The site on this thioesterase from a Chloroflexota bacterium posed a mixed chemical problem. Valines and aromatic rings lay among basic side chains, a helical glutamate and accessible backbone groups, so covering the nonpolar surface also meant accommodating its polar neighbors.

Target sequence: MAKPLDPGMSVEETIETRPGMGVKHVGPVEMLSTPSMIGMMEGVCLKVLQQSLEGSITSVGYHVDVKHLAPHPVGKPVRVKSTFVNSDGRRYTFQVQAYSGEVKIGEGTHTRVAVDPSKFRQRPPGS

The starting design was a 65-residue minibinder: QDYVYFIAKDKDGDFYVMRYEIDDEELTIEAKFSSLEEAKKFIKDNYEYVYGYNEDVDLEKLLGI

Modelled complex:
Amino acid sequence: MAKPLDPGMSVEETIETRPGMGVKHVGPVEMLSTPSMIGMMEGVCLKVLQQSLEGSITSVGYHVDVKHLAPHPVGKPVRVKSTFVNSDGRRYTFQVQAYSGEVKIGEGTHTRVAVDPSKFRQRPPGS
Amino acid sequence: QDYVYFIAKDKDGDFYVMRYEIDDEELTIEAKFSSLEEAKKFIKDNYEYVYGYNEDVDLEKLLGI
């Protein structure tokens, strides 16, 4: 049974980081990349939204507006918080934050679109 | 009208550019490519920059086939 999403509902996950999720711009320590941090934020939002969506309905990312505020060493866990803001039944907007220990390393918003595969239409020949 | 593009991969390794009309709730295949980079280029060349859509979606799982 799908769980309803109420505005202000939040979920926090602790996510391990692995080699390849960062870059070594300065010195020997791999630092978490912006794309990886964003991917972790999107993943938490996807997980939360998927619990609310019925059956075969899935979601895809539509918009990301995120600042990368501080570095994080790869190999240490990141805490990602996702707070549901609102929805029109098709678009679902979340506030997101990421933390390295007590230091906020990123924050912003993410919007996902629910996609109903039963709405698939094959393109006619010659179209 | 608002829409979103995403890429789905089938079990044969082909990549499909999917289009979803958000308000009309219509899902279509726009193009098929043998590589992910070609599919990404198609989206970039034909539409505005789309940030954050980069998830790999299994076509058969999506469509139930």

All structures and all shifts in binding described here came from computation, and none was checked by experiment. Each trial made replacements in the parent, the best binder up to that point.

## Trial 1: N54F

The loop replacement N54F ranked far lower than the starting design. The asparagine had only grazed target E42, and the variant could not be placed reliably on the target, so contacts did not explain the drop.

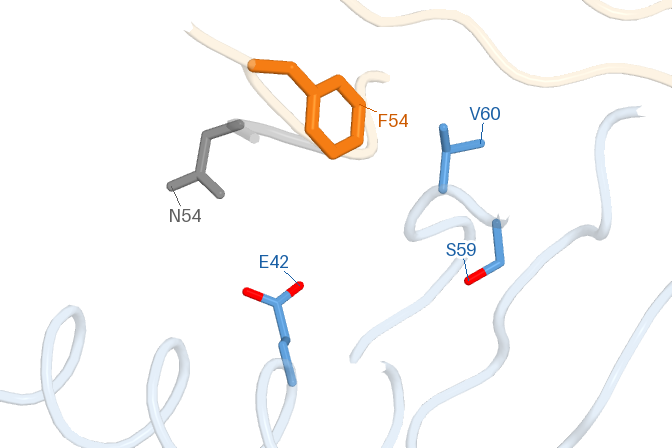
N54F overlaid on the parent's pose near target E42, S59 and V60, with the old side chain gray, the new one orange and target residues blue. Dashes in these pictures mark polar contacts in a single prediction; the discussion ignores those that don't recur across predictions.

## Trial 2: L27D and L63W

Together, L27D in strand 3 and L63W in helix 2 were predicted to impair binding. Both leucines had rested against target F120, and L27 also against target V115. No dependable model of the complex emerged. Either a buried charge or an oversized ring could have been responsible.

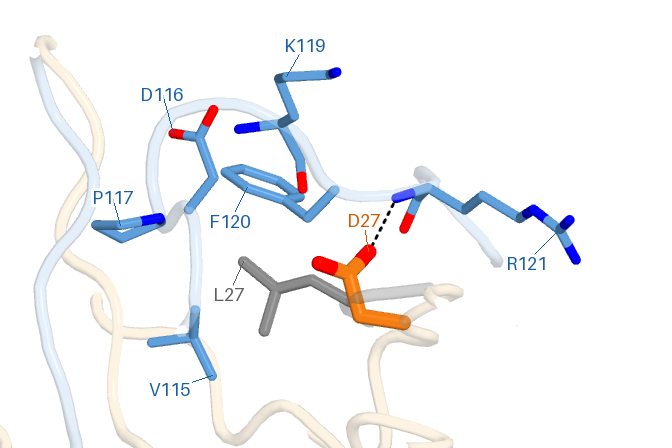
L27D beside target V115, K119, F120 and R121.

## Trial 3: D56I

D56I was predicted to improve binding and was carried forward. Neither side chain at this loop position touched the target consistently, leaving the gain without a direct explanation.

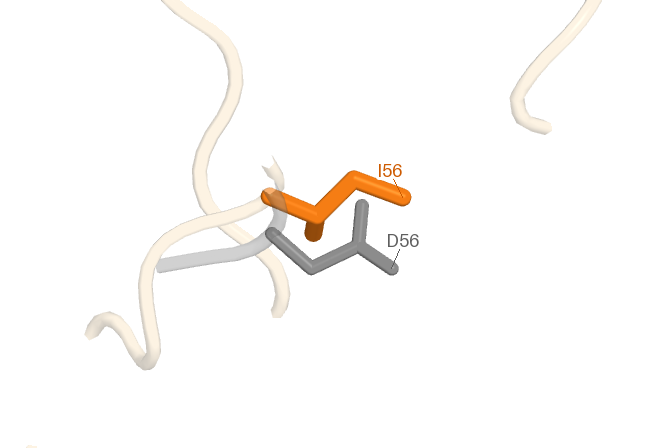
D56I, with no target residue near enough to be drawn.

## Trial 4: Y47P and G52N

With the loop replacements Y47P and G52N, the modelled interaction got stronger, and both entered the parent. Where glycine had brushed target G61, N52 hydrogen-bonded to the backbone of target V64. Position 47 made no lasting contact either way. Binder Q1 also engaged target Y62, while the salt bridge from binder D2 to target R91 disappeared. An amide suits exposed backbone, but neither replacement was tested alone.

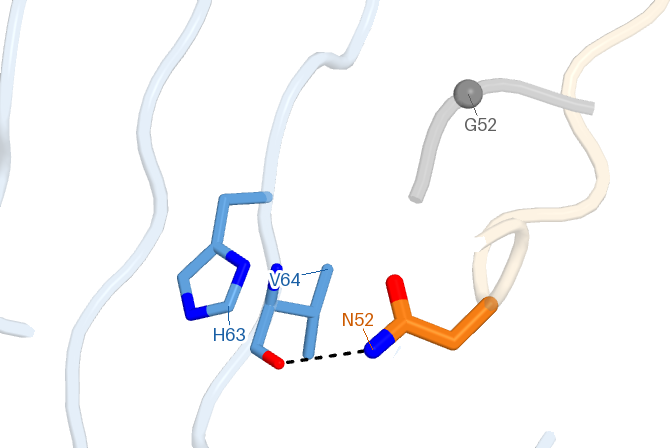
G52N near target H63 and V64, with the old binder overlaid on the new pose.

## Trial 5: N54F

In the updated parent, N54F ranked lower and was dropped. Neither residue held a steady contact, but neighboring binder N52 and Y53 lost their hydrogen bonds to the backbone of target V64 and G61. The ring may have disturbed the loop without finding a surface to cover.

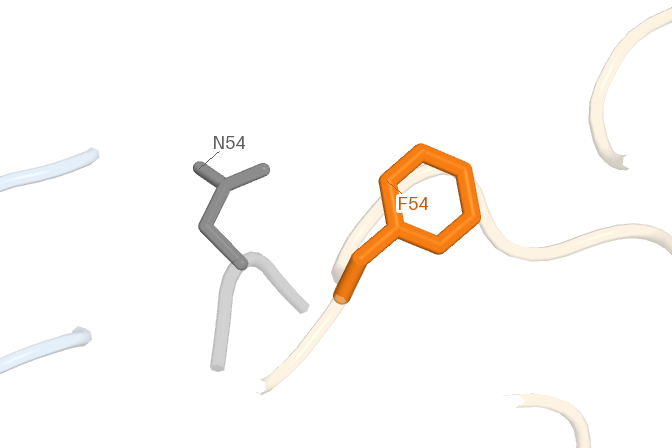
N54F, with no target residue within drawing range.

## Trial 6: Q1S and D58N

Q1S and D58N left predicted binding essentially unchanged, and the parent stayed. The serine gave up the terminal glutamine's packing and hydrogen bond with target Y62, while loop position 58 remained disengaged. Binder D2 gained bonds to target Y62 and R91, perhaps offsetting the losses.

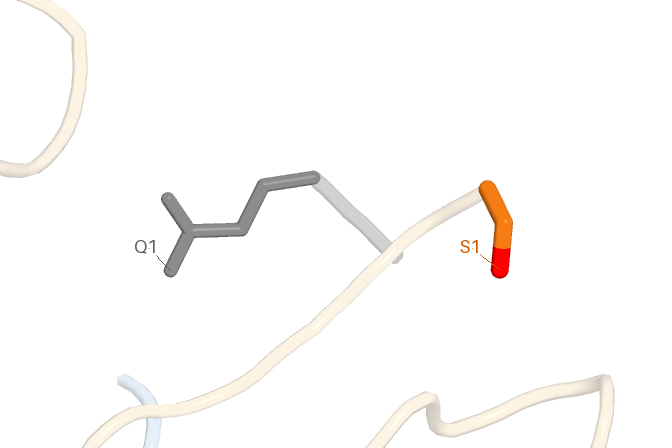
Q1S, with the old binder overlaid on the new pose and no target residue close enough to show.

## Trial 7: V57F

V57F ranked about level with the parent and was not kept. Unlike valine, the phenylalanine reached from its loop to target T58 and V60. However, binder N52 and Y53 lost their bonds to the target backbone, suggesting that packing had been traded for polar contacts.

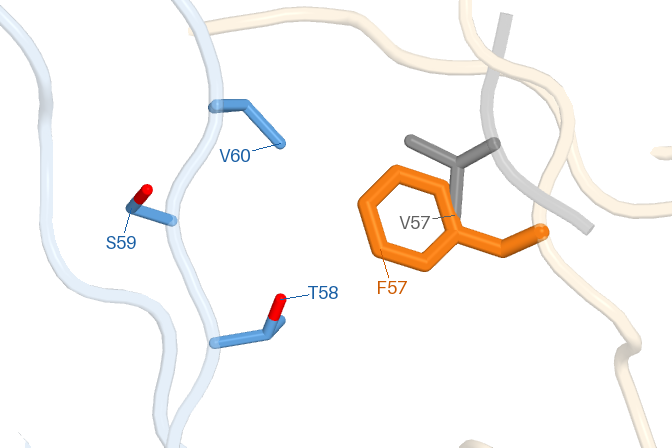
V57F beside target T58, S59 and V60.

## Trial 8: V4F and E25V

Predicted binding was weaker with V4F in strand 1 and E25V in strand 3. F4 added target V113 to the valine's contacts with target V60 and Y62. V25 still touched target K119 but could not form the glutamate's salt bridges to that lysine and target R90. The missing charge was a plausible cost, although the larger ring could also have contributed.

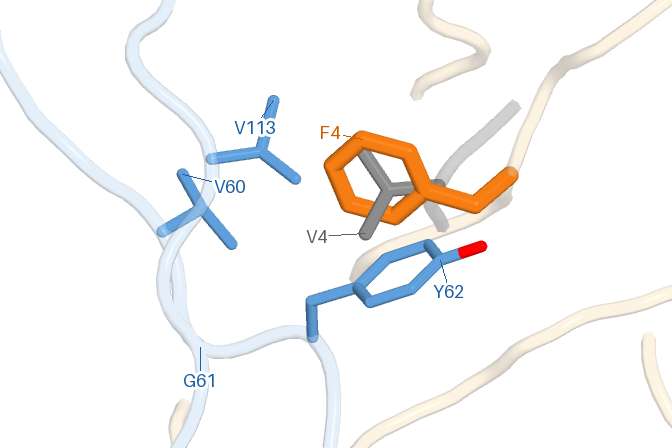
V4F among target V60, G61, Y62 and V113.

## Trial 9: L27I

L27I ranked far worse than the parent. Isoleucine preserved both the packing on target V115 and F120 and the backbone pairing with target K119 and R121, so local contacts did not account for the loss. Branching nearer the backbone may have shifted the binder, whose N52 and Y53 lost their hydrogen bonds to the target.

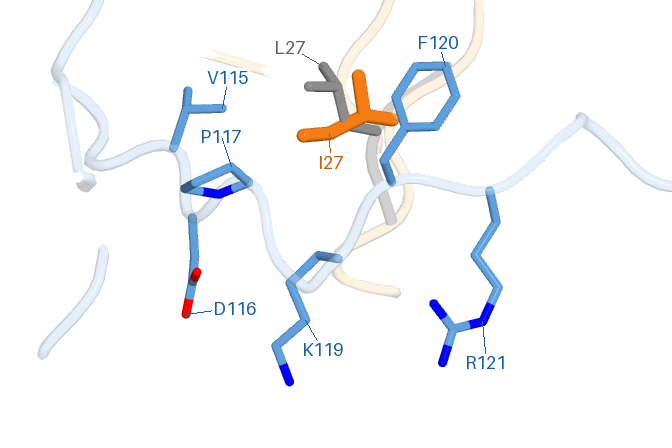
L27I beside target V115, K119, F120 and R121.

## Trial 10: T28S and E55D

The modelled interaction got weaker with T28S in strand 3 and E55D in a loop. Position 28 only skimmed the target in either form. D55 retained the salt bridge to target R112 but lost the glutamate's hydrogen bond to the backbone of target G61. The shorter acid possibly could not reach both partners, though its effect was not isolated.

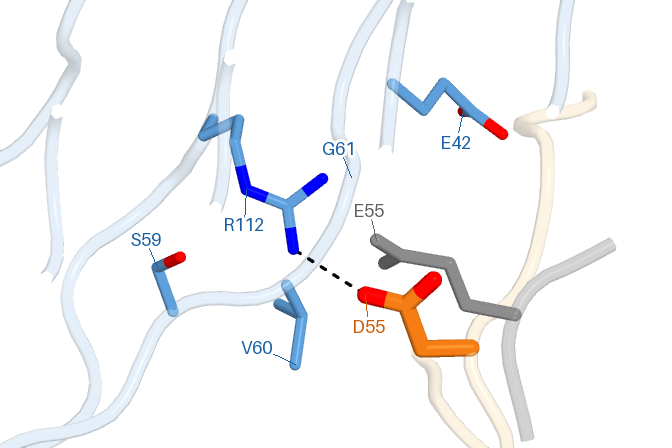
E55D near target E42, G61 and R112.

## Trial 11: E26L and L27K

E26L and L27K, both in strand 3, were predicted to impair binding severely. L26 lay against target R121, which the glutamate had scarcely touched. K27 still contacted target V115 and F120 and bonded to the backbone of target D116, but the main-chain pairing with target K119 and R121 vanished. This loss, or a charge beside nonpolar surface, may have outweighed the added contacts.

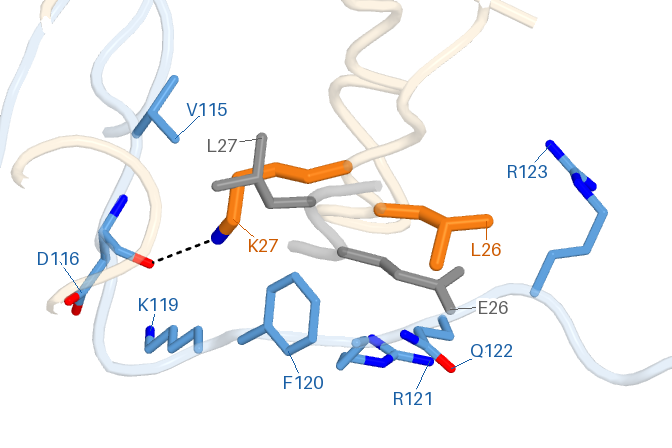
L27K and E26L near target V115, D116, F120 and R121.

## Trial 12: Y53H

Y53H made no appreciable difference to the ranking, so the parent was retained. Histidine kept this loop residue's packing and hydrogen bond with target G61 but lost its packing on target E42, which suggested that the latter mattered little.

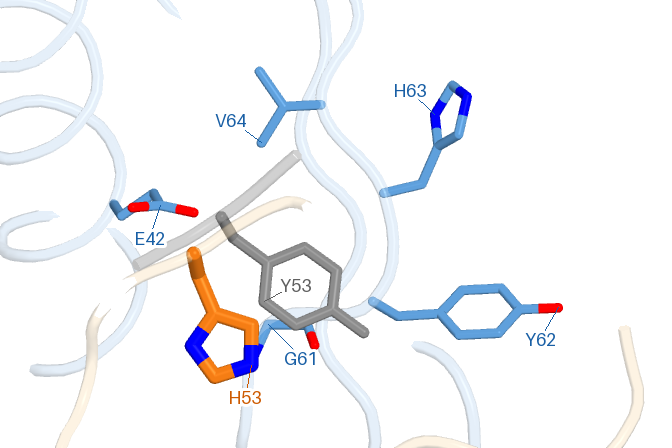
Y53H near target E42, G61 and V64.

## Trial 13: Y53S and N54F

The pair Y53S and N54F ranked higher and became the parent. S53 exchanged the tyrosine's contacts for a hydrogen bond to target E42. Position 54, previously disengaged, now set a ring against the nonpolar helix residues P35 and I38 of the target and bonded through its backbone to target E42.

N54F alone had ranked lower in the same parent, so shrinking residue 53 may have let the ring reach this patch. The serine's own contribution was not tested separately.

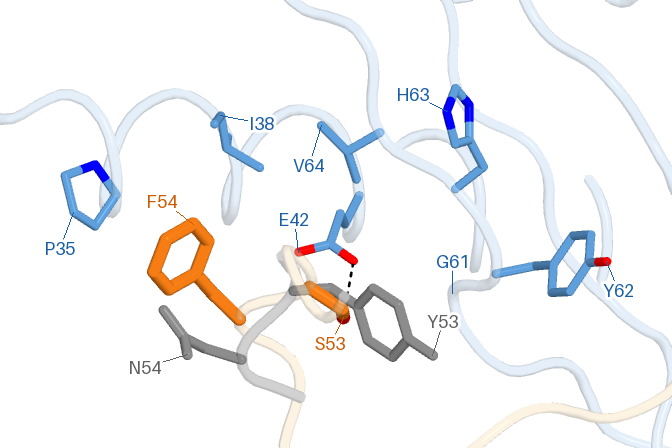
Y53S and N54F beside target P35, I38, E42 and G61.

## Trial 14: S53H and F54G

S53H with F54G weakened predicted binding. Histidine lost the serine's hydrogen bond to target E42, and glycine left target P35 and I38 without the ring. Binder N52 also released target V64. Lost packing and a more flexible loop were both reasonable explanations.

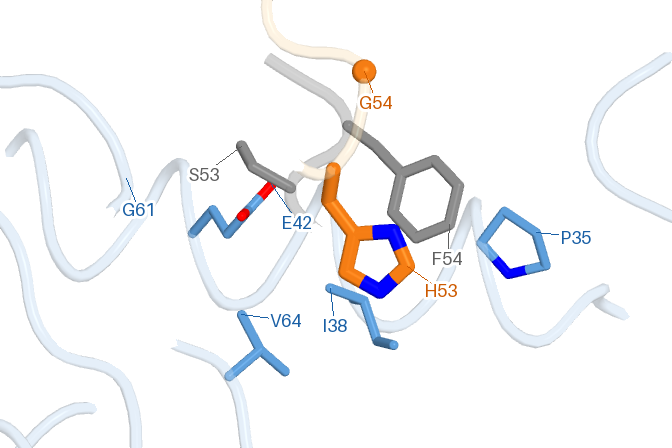
S53H and F54G near target P35, I38, E42 and V64.

## Trial 15: E55R

E55R ranked far below the parent. The glutamate had bonded to target R112 and the backbone of target G61, despite lying near the like charge of target E42. Arginine replaced these contacts with a hydrogen bond to the backbone of target G39. Pairing with target R112 apparently mattered more than relieving repulsion between the acids.

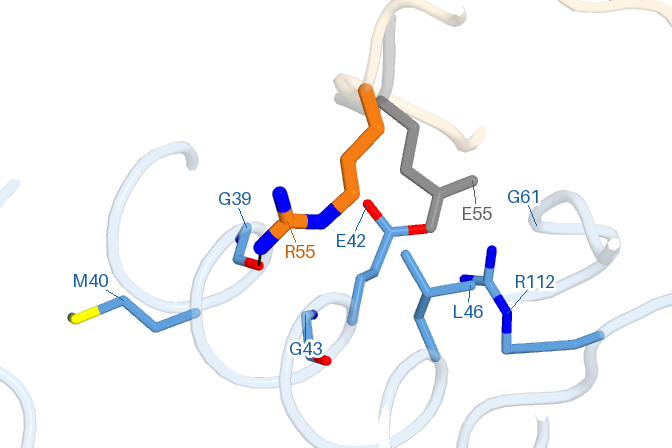
E55R among target G39, E42, G61 and R112.

## Trial 16: I22A and E55N

The modelled interaction got much weaker with the loop replacements I22A and E55N. Isoleucine had nestled among target Y62, R90, R91 and V113, of which alanine reached only R90. N55 hydrogen-bonded to target E42 but gave up the links to target G61 and R112. Either loss could have driven the decline.

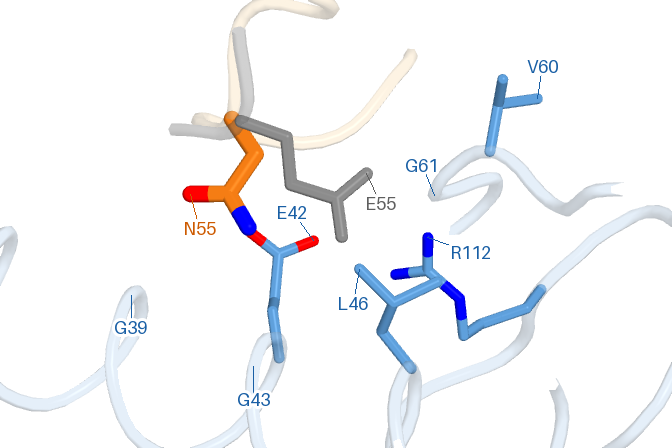
E55N near target E42, G61 and R112.

## The resulting design

The best design came from trial 13 and carried Y47P, G52N, Y53S, N54F and D56I. It ranked far higher than the start, and its interface was predicted with confidence.

Final sequence: QDYVYFIAKDKDGDFYVMRYEIDDEELTIEAKFSSLEEAKKFIKDNPEYVYNSFEIVDLEKLLGI

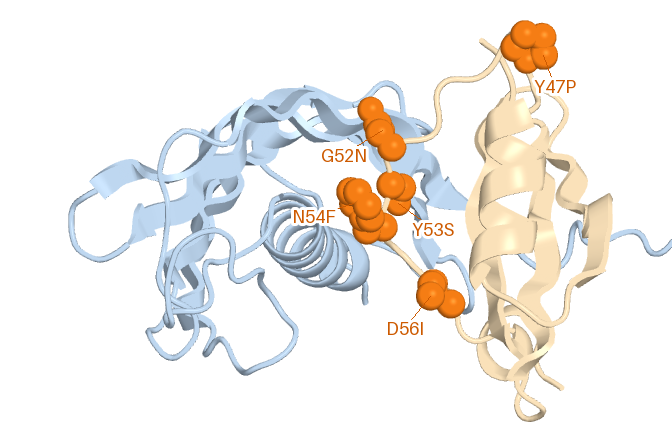
The final complex, with the target pale blue, the binder pale orange and side chains that differ from the start as orange spheres.

The predictions favored a binder that covered the target's V60, Y62, V113, V115 and F120 with nonpolar or aromatic side chains, supplied by binder V4, F6, Y20, I22, L27, I29 and L63. Leucine was preferred at binder position 27, where the backbone also paired with the target. At the rim, acidic binder D23 and E25 complemented the basic patch of target R90 and K119.

In the binder's loop, the favored arrangement was an amide at 52 for the backbone of target V64, a small hydroxyl side chain at 53 for target E42, a ring at 54 for target P35 and I38, and glutamate at 55 for target G61 and R112. Isoleucine was preferred to aspartate at 56 despite making no steady contact. The predictions disfavored designs that put charge or β-branching at binder position 27, shortened, neutralized or reversed the acid at 55, or placed phenylalanine at 54 while tyrosine remained at 53.